A binder for this site on the YbjN domain-containing protein from a Candidatus Jordarchaeia archaeon faced a problem of mixed chemistry. Nonpolar side chains on the target's helices lay among acids, bases and a strand's backbone groups, so covering the former meant finding partners for the latter or leaving them in water.

Target sequence: MPFLSSPLIKVEKWMKNMDLKGITKDEEKSMLFVNFKINDKFFLVQTLVSKEWINIKALVALLKDIPKAAKEDLFYNCLVANFNLHEVTYSADENGIWVEADMPVDTNESNFKVEFQSVVFGMKYFIEQIAPKVKFDIKDTTMFT

Starting 66-residue minibinder: HSIDFAKFMEEQFTELQKLIKENPGVDADDIFNEYFDLLLMAMDGEIKSPEELIEKLRERIEERKQ

Modelled complex:
Amino acid sequence: MPFLSSPLIKVEKWMKNMDLKGITKDEEKSMLFVNFKINDKFFLVQTLVSKEWINIKALVALLKDIPKAAKEDLFYNCLVANFNLHEVTYSADENGIWVEADMPVDTNESNFKVEFQSVVFGMKYFIEQIAPKVKFDIKDTTMFT
Amino acid sequence: HSIDFAKFMEEQFTELQKLIKENPGVDADDIFNEYFDLLLMAMDGEIKSPEELIEKLRERIEERKQ
Repeated sequence: MPFLSSPLIKVEKWMKNMDLKGITKDEEKSMLFVNFKINDKFFLVQTLVSKEWINIKALVALLKDIPKAAKEDLFYNCLVANFNLHEVTYSADENGIWVEADMPVDTNESNFKVEFQSVVFGMKYFIEQIAPKVKFDIKDTTMFT
Repeated sequence: HSIDFAKFMEEQFTELQKLIKENPGVDADDIFNEYFDLLLMAMDGEIKSPEELIEKLRERIEERKQ
């Protein structure tokens, strides 16, 4: 088995093996990025590779774009989705609503591919099932479209 | 009744990649979008098998060539 010199190099290779286009890298932050176009909107999938963890996440809604009146219903539906969906987790911070997956850094390529797909699936589910239910208008969440 | 989506994603991603490579005239983002749309339909029970999903994906890709 070849020894990889860093976890970031390993994960970058796995992403290239998925034939993802436009992979960019920030070595200082230990991050990899892919833009996805979903329903004519652009979303950035971020992969953070630390000493112990690989985190895949995508911002699906900017907090500033969520009307105050829709916020509680939107968050509630994300929590319900967390309960009902396999391998998909919605979360929120000061920037907005994310979909994310975590795995140990010593994971394998097969598991990484499943987790990456699960994040993209969560993005589609938010856009097509969650947002329409509460009449939230989907907007781009990437700055570089 | 529910599909094991982790196993399904693991097994079918290779077919997705093959379809992307076989159809360079179709935007890979569009193929990814169609794939994940079909996964949503499978979760709702509208698609019953991995084979049906891939068959429908091929059809959608061909429609985009026209």

All structures and binding outcomes here came from computation, not measurement. Each round altered the parent sequence, the best design up to that point. Substitutions always refer to the binder, which met the target with two helices.

## Round 1: E10R

E10, in the first helix, hydrogen-bonded to target S110. Introduced into this binder, E10R was roughly neutral for predicted binding and was not kept. Arginine preserved the bond and added packing against target V114, apparently to little effect.

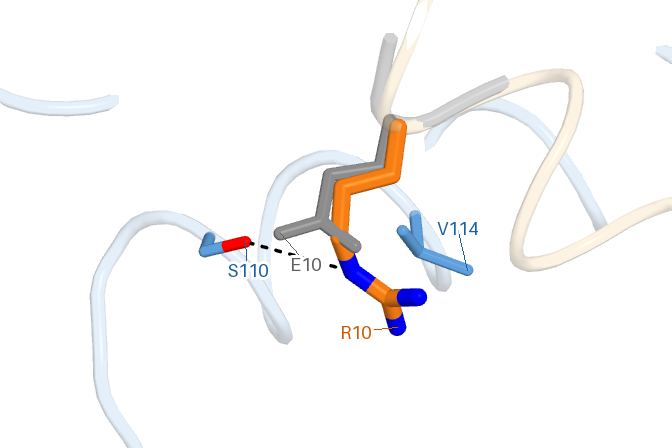
E10R beside target S110 and V114, with the old side chain gray, the new one orange and target residues blue. Throughout, dashed lines are the polar contacts of just the one model drawn; the text counts only contacts that most of the models share.

## Round 2: E10D

E10D shortened the same partner of target S110. Following this substitution, predicted binding was essentially unaltered, and the parent stood. Aspartate kept the hydrogen bond, while binder M9 gained contact with target V114. The position seemed tolerant of both length and charge.

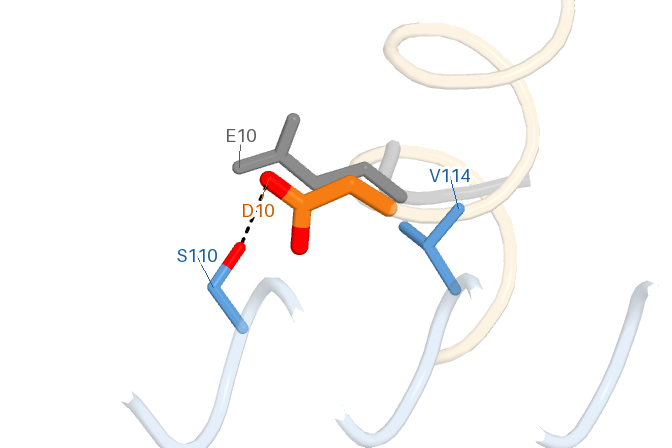
E10D with target S110 and V114.

## Round 3: F32P and L40I

In the second helix, F32 lay against target L20 and F36, and L40 against target F121, K124, Y125 and E128. According to the prediction, the F32P/L40I variant bound worse than the parent. It could not be placed reliably. Proline may have disrupted the helix, or isoleucine's branching may have spoiled the fit.

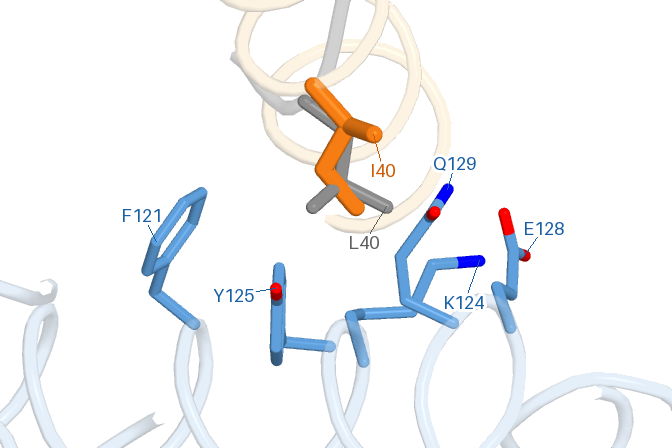
L40I, overlaid on the parent's pose, with target F121, K124, Y125, E128 and Q129.

## Round 4: Y35F

Y35F removed the hydroxyl from a second-helix residue that hydrogen-bonded to target Q117. The computed comparison favored the parent. The variant's position was uncertain, but losing a polar partner for the glutamine was a plausible cause.

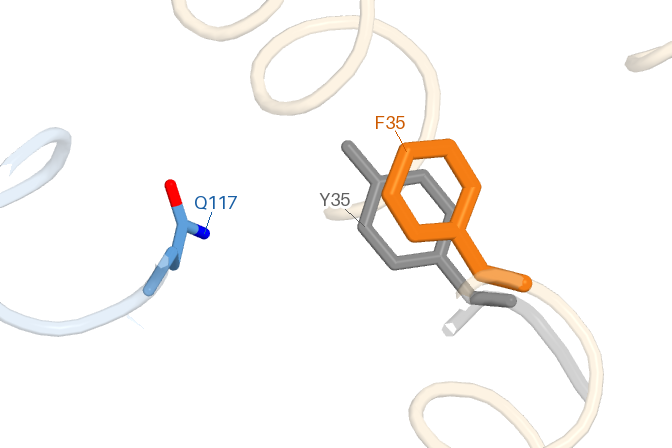
Y35F with target Q117.

## Round 5: M9R and F13G

M9 contacted target Q117, S118 and F121, with a backbone hydrogen bond involving Q117, while F13 touched target M18 and Q117. With M9R and F13G, the binder's predicted hold loosened. No dependable arrangement emerged. A charge in nonpolar surroundings and a helix-weakening glycine were both possible causes.

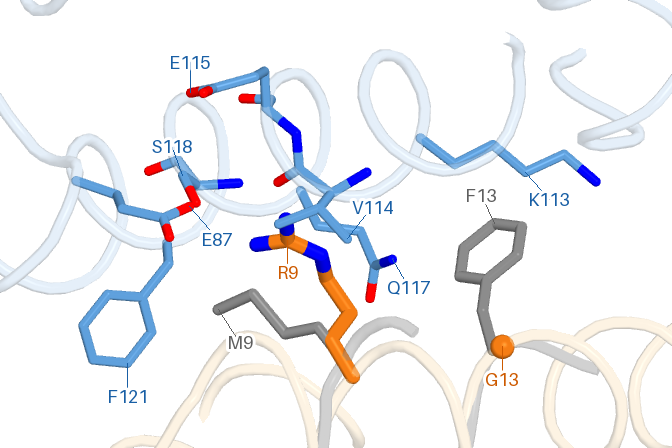
M9R and F13G, overlaid on the parent's pose, near target V114, Q117, S118 and F121.

## Round 6: A6K and F13L

In the first helix, A6 only grazed target E87 and V114, and F13 rested on target M18 and Q117. Versus the parent, A6K with F13L was predicted to bind better, and both were carried forward.

K6 lay along target E87 and V114 and formed a salt bridge with E115, while L13 met target S110, K113 and V114. Lysine plausibly suited this spot by offering hydrocarbon to the valine and a positive tip to the acids, though leucine's share could not be separated.

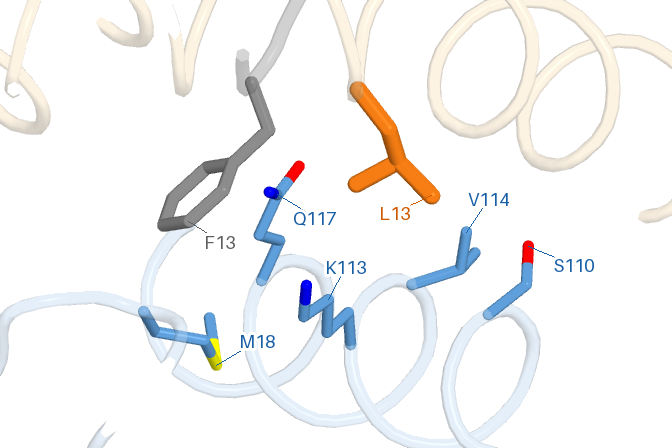
F13L with target M18, S110, K113, V114 and Q117.

## Round 7: F5R

F5, early in the first helix, pressed against target E87 and F121. Introduced here, F5R was a large setback for predicted binding. The model found no trustworthy pose. Despite the nearby acid, this position probably needed nonpolar surface facing the target's ring.

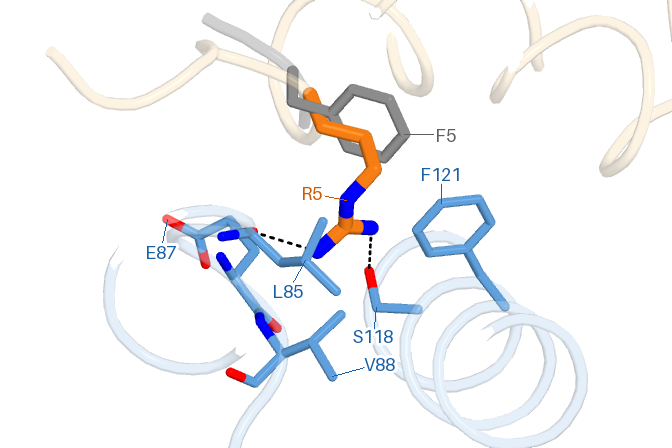
F5R with target L85, E87, V88, S118 and F121.

## Round 8: S2K and N33Q

S2, in the opening loop, just brushed target H86. N33, in the second helix, hydrogen-bonded to target K124 and the backbone of target K37. Following S2K and N33Q, predicted binding was reduced. The complex was poorly defined. The longer amide may have overshot its partners, although S2K could also have contributed.

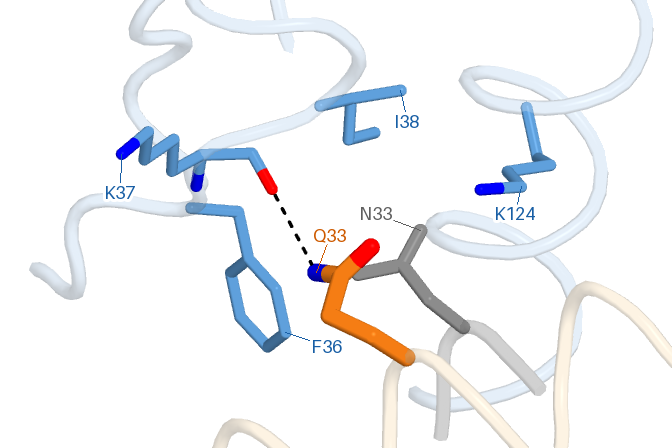
N33Q with target F36, K37, I38 and K124.

## Round 9: I20R

I20, late in the first helix, leaned on target D19. According to the prediction, the I20R variant bound worse than the parent. Arginine might have paired with the aspartate, but no credible pose resulted, and the contacts left the loss unexplained.

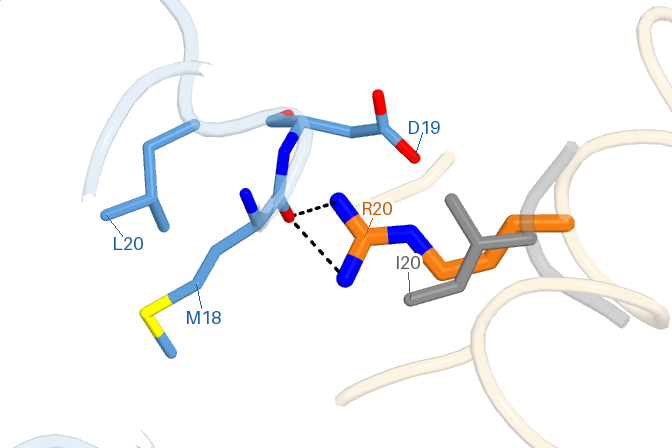
I20R with target M18, D19 and L20.

## Round 10: E10R

E10R was tried again in the parent carrying K6 and L13, where E10 lay against target V114. The predicted advantage went to the variant, which became the parent. R10 touched the same valine, so the contacts did not explain the gain. Given the tie in round 1, arginine's value apparently depended on its neighbors.

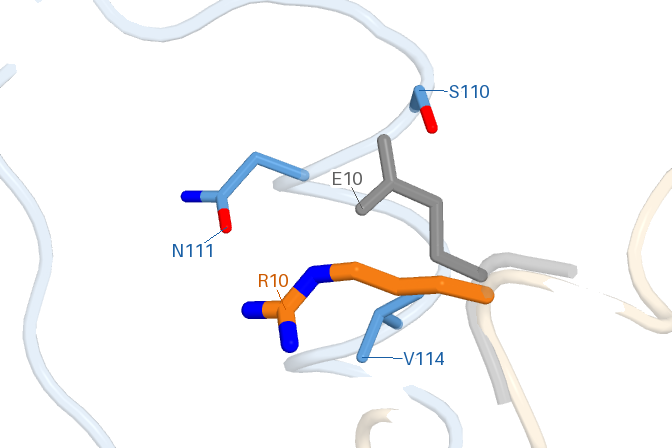
E10R with target S110, N111 and V114.

## Round 11: K6Q

K6 now formed salt bridges with target E87 and E115, hydrogen-bonded to the E87 backbone and touched E87 and V114. With K6Q, the predicted hold loosened sharply. The variant had no reliable placement. Since glutamine can hydrogen-bond but cannot form salt bridges, this single substitution suggested that the positive charge mattered.

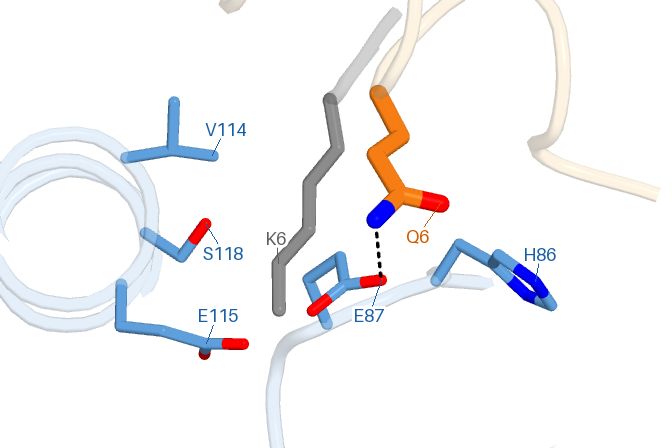
K6Q with target H86, E87, V114, E115 and S118.

## Round 12: L39F and L40E

L39 and L40 both contacted target F121, and L40 also reached target Y125. Versus the parent, L39F with L40E was predicted to bind far worse. Its pose remained unresolved. Glutamate would have put a charge against aromatic rings and near target E128, while phenylalanine may have crowded position 39.

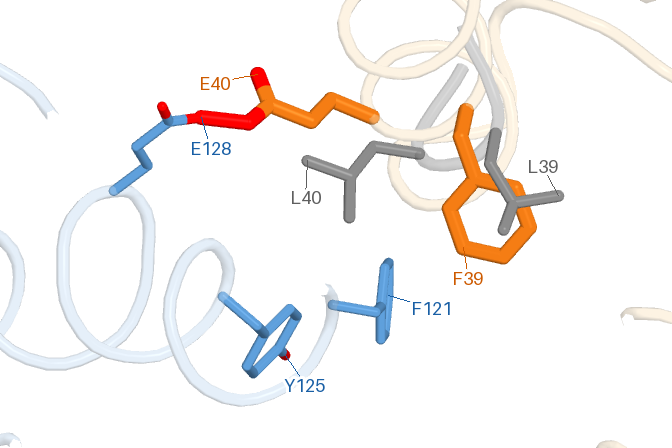
L39F and L40E with target F121, Y125 and E128.

## Round 13: M9L and L40F

M9 sat against target V114, Q117 and F121, and L40 against target F121 and Y125. Introduced together, M9L and L40F were a major setback for predicted binding. No convincing complex formed in the model. Both substitutions were nonpolar, which pointed to shape, whether leucine's branch or phenylalanine's bulk.

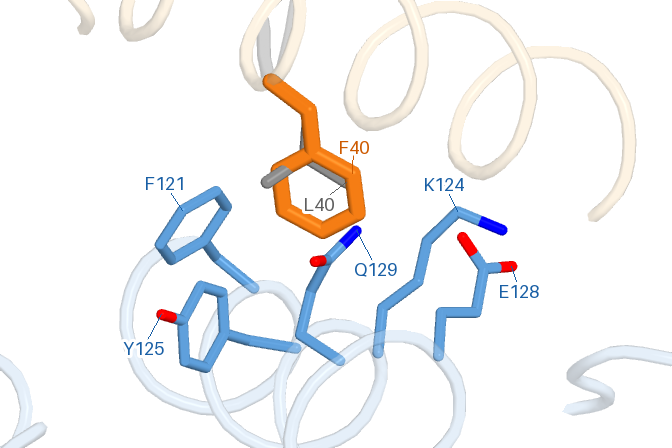
L40F with target F121, K124, Y125, E128 and Q129.

## Round 14: D29Q and L40F

D29, in the second helix, touched target F36 and hydrogen-bonded to the backbone of target K37, while L40 met target F121 and Y125. Following D29Q and L40F, predicted binding was enhanced, and both entered the parent.

Q29 kept those contacts and added a bond to the backbone of target N35, fitting an amide's ability to both donate and accept. F40 spread across target F121, K124, Y125 and E128. Binder D27 lost a salt bridge to target K21. Neither substitution could be credited alone, but the accommodation of F40 made M9L the likelier culprit in round 13.

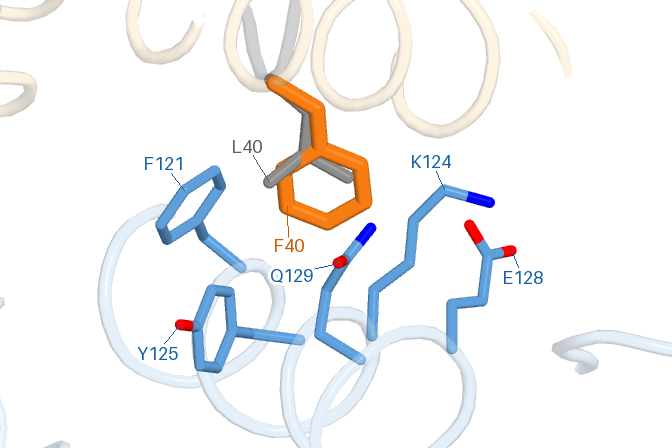
L40F with target F121, K124, Y125, E128 and Q129.

## Round 15: F32L

F32 now covered target M18, L20 and Q117. According to the prediction, the F32L variant bound about as well as the parent, which was retained. Leucine reached only Q117, and binder N33 lost its bond to the target K37 backbone. These contacts seemed dispensable in this setting.

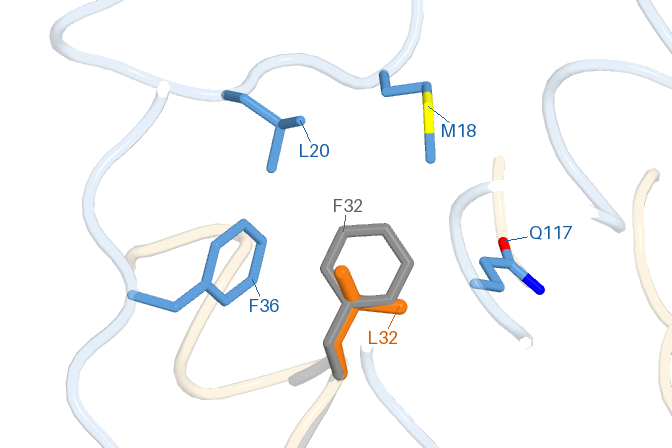
F32L with target M18, L20, F36 and Q117.

## Round 16: M9F and Q17N

M9 contacted target Q117, S118 and F121, whereas Q17, farther along the first helix, scarcely reached target K113. Against M9F with Q17N, the parent held a large predicted advantage.

Binder N17 hydrogen-bonded to target Q117, but F9 touched only that residue. Binder F5 lost target V88 and S118, and binder K6 lost target V114. The rigid ring may have displaced the helix, although Q17N was not excluded as a cause.

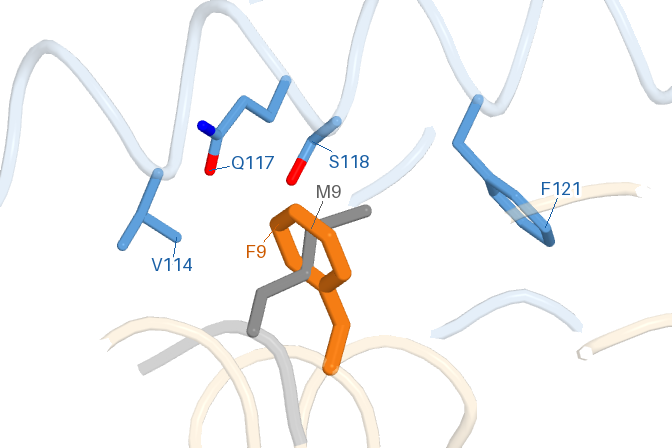
M9F with target V114, Q117, S118 and F121.

## Round 17: Q17L and K21R

Q17 was barely in contact with target K113. Binder K21 formed a salt bridge with target D19 and a hydrogen bond to the backbone of target N17. With Q17L and K21R, the predicted hold loosened greatly.

L17 settled against target M18 and K113, but R21 only skimmed its partners, and binder M9 lost target F121. New contacts, including those of binder Q29, apparently failed to offset the missing salt bridge and disturbed packing.

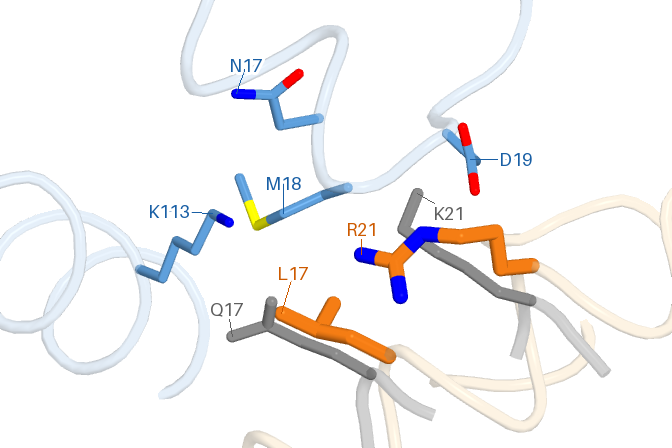
Q17L and K21R with target N17, M18, D19 and K113.

## Round 18: L13R and D37G

L13 lay against target S110 and K113. D37, in the second helix, formed a salt bridge with target K124 while sitting near the like-charged E128. Versus the parent, L13R with D37G was predicted to bind far worse. Its placement was doubtful. Arginine may have repelled target K113, while glycine removed the bridge and could have destabilized the helix.

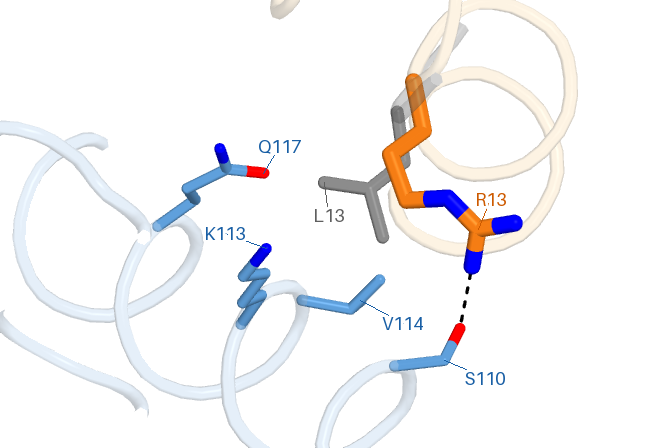
L13R with target S110, K113, V114 and Q117.

## Round 19: F5V

F5 contacted target L85, V88, S118 and F121. Introduced into this parent, F5V improved predicted binding and was kept. Valine touched only F121, so the contacts offered no direct explanation. Read alongside F5R, the result suggested that nonpolar character mattered here more than bulk.

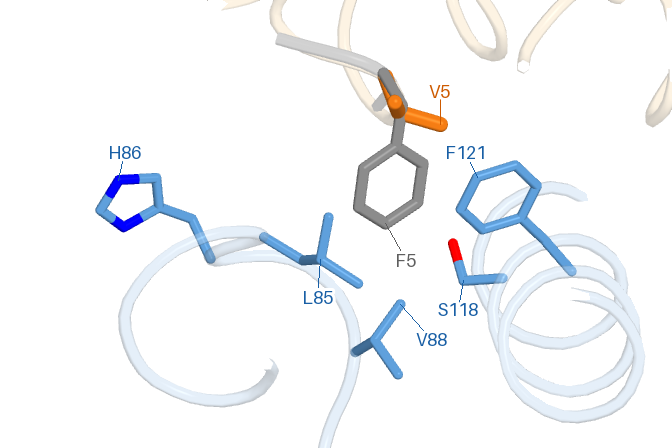
F5V with target L85, H86, V88, S118 and F121.

## What the predictions favored

The best design carried F5V, A6K, E10R, F13L, D29Q and L40F. It was predicted to bind far better than the starting design, with a confidently modelled interface.

Final sequence: HSIDVKKFMREQLTELQKLIKENPGVDAQDIFNEYFDLLFMAMDGEIKSPEELIEKLRERIEERKQ

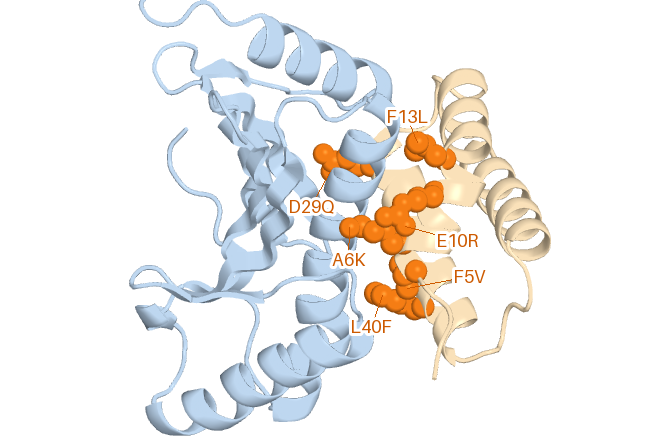
The final complex, with the target pale blue, the binder pale orange and side chains that differ from the start as orange spheres.

The predictions favored a nonpolar cluster around target F121, supplied by binder V5, M9, F36, L39, F40 and M43. Position 5 did best with a small hydrophobe, position 40 accommodated an aromatic ring, and position 9 seemed to prefer flexible methionine, though it was never changed alone. Leucine suited position 13, and either phenylalanine or leucine served at 32.

Around this cluster, the clearest preference was for lysine at binder position 6, facing target E87 and E115. Binder K21 paired with target D19, and binder D37 with target K124, while the amides of binder Q29 and N33 engaged the target strand's backbone. R10 helped only after K6 and L13 were present. The Y35 hydroxyl seemed useful early, although it had no evident target contact in the final model.

The predictions argued against neutralizing position 6, placing charges in the nonpolar cluster or arginine at 20, and, less certainly, putting glycine or proline into the helices. They favored side chains matched in shape and charge to their surroundings over those that merely touched more of the target.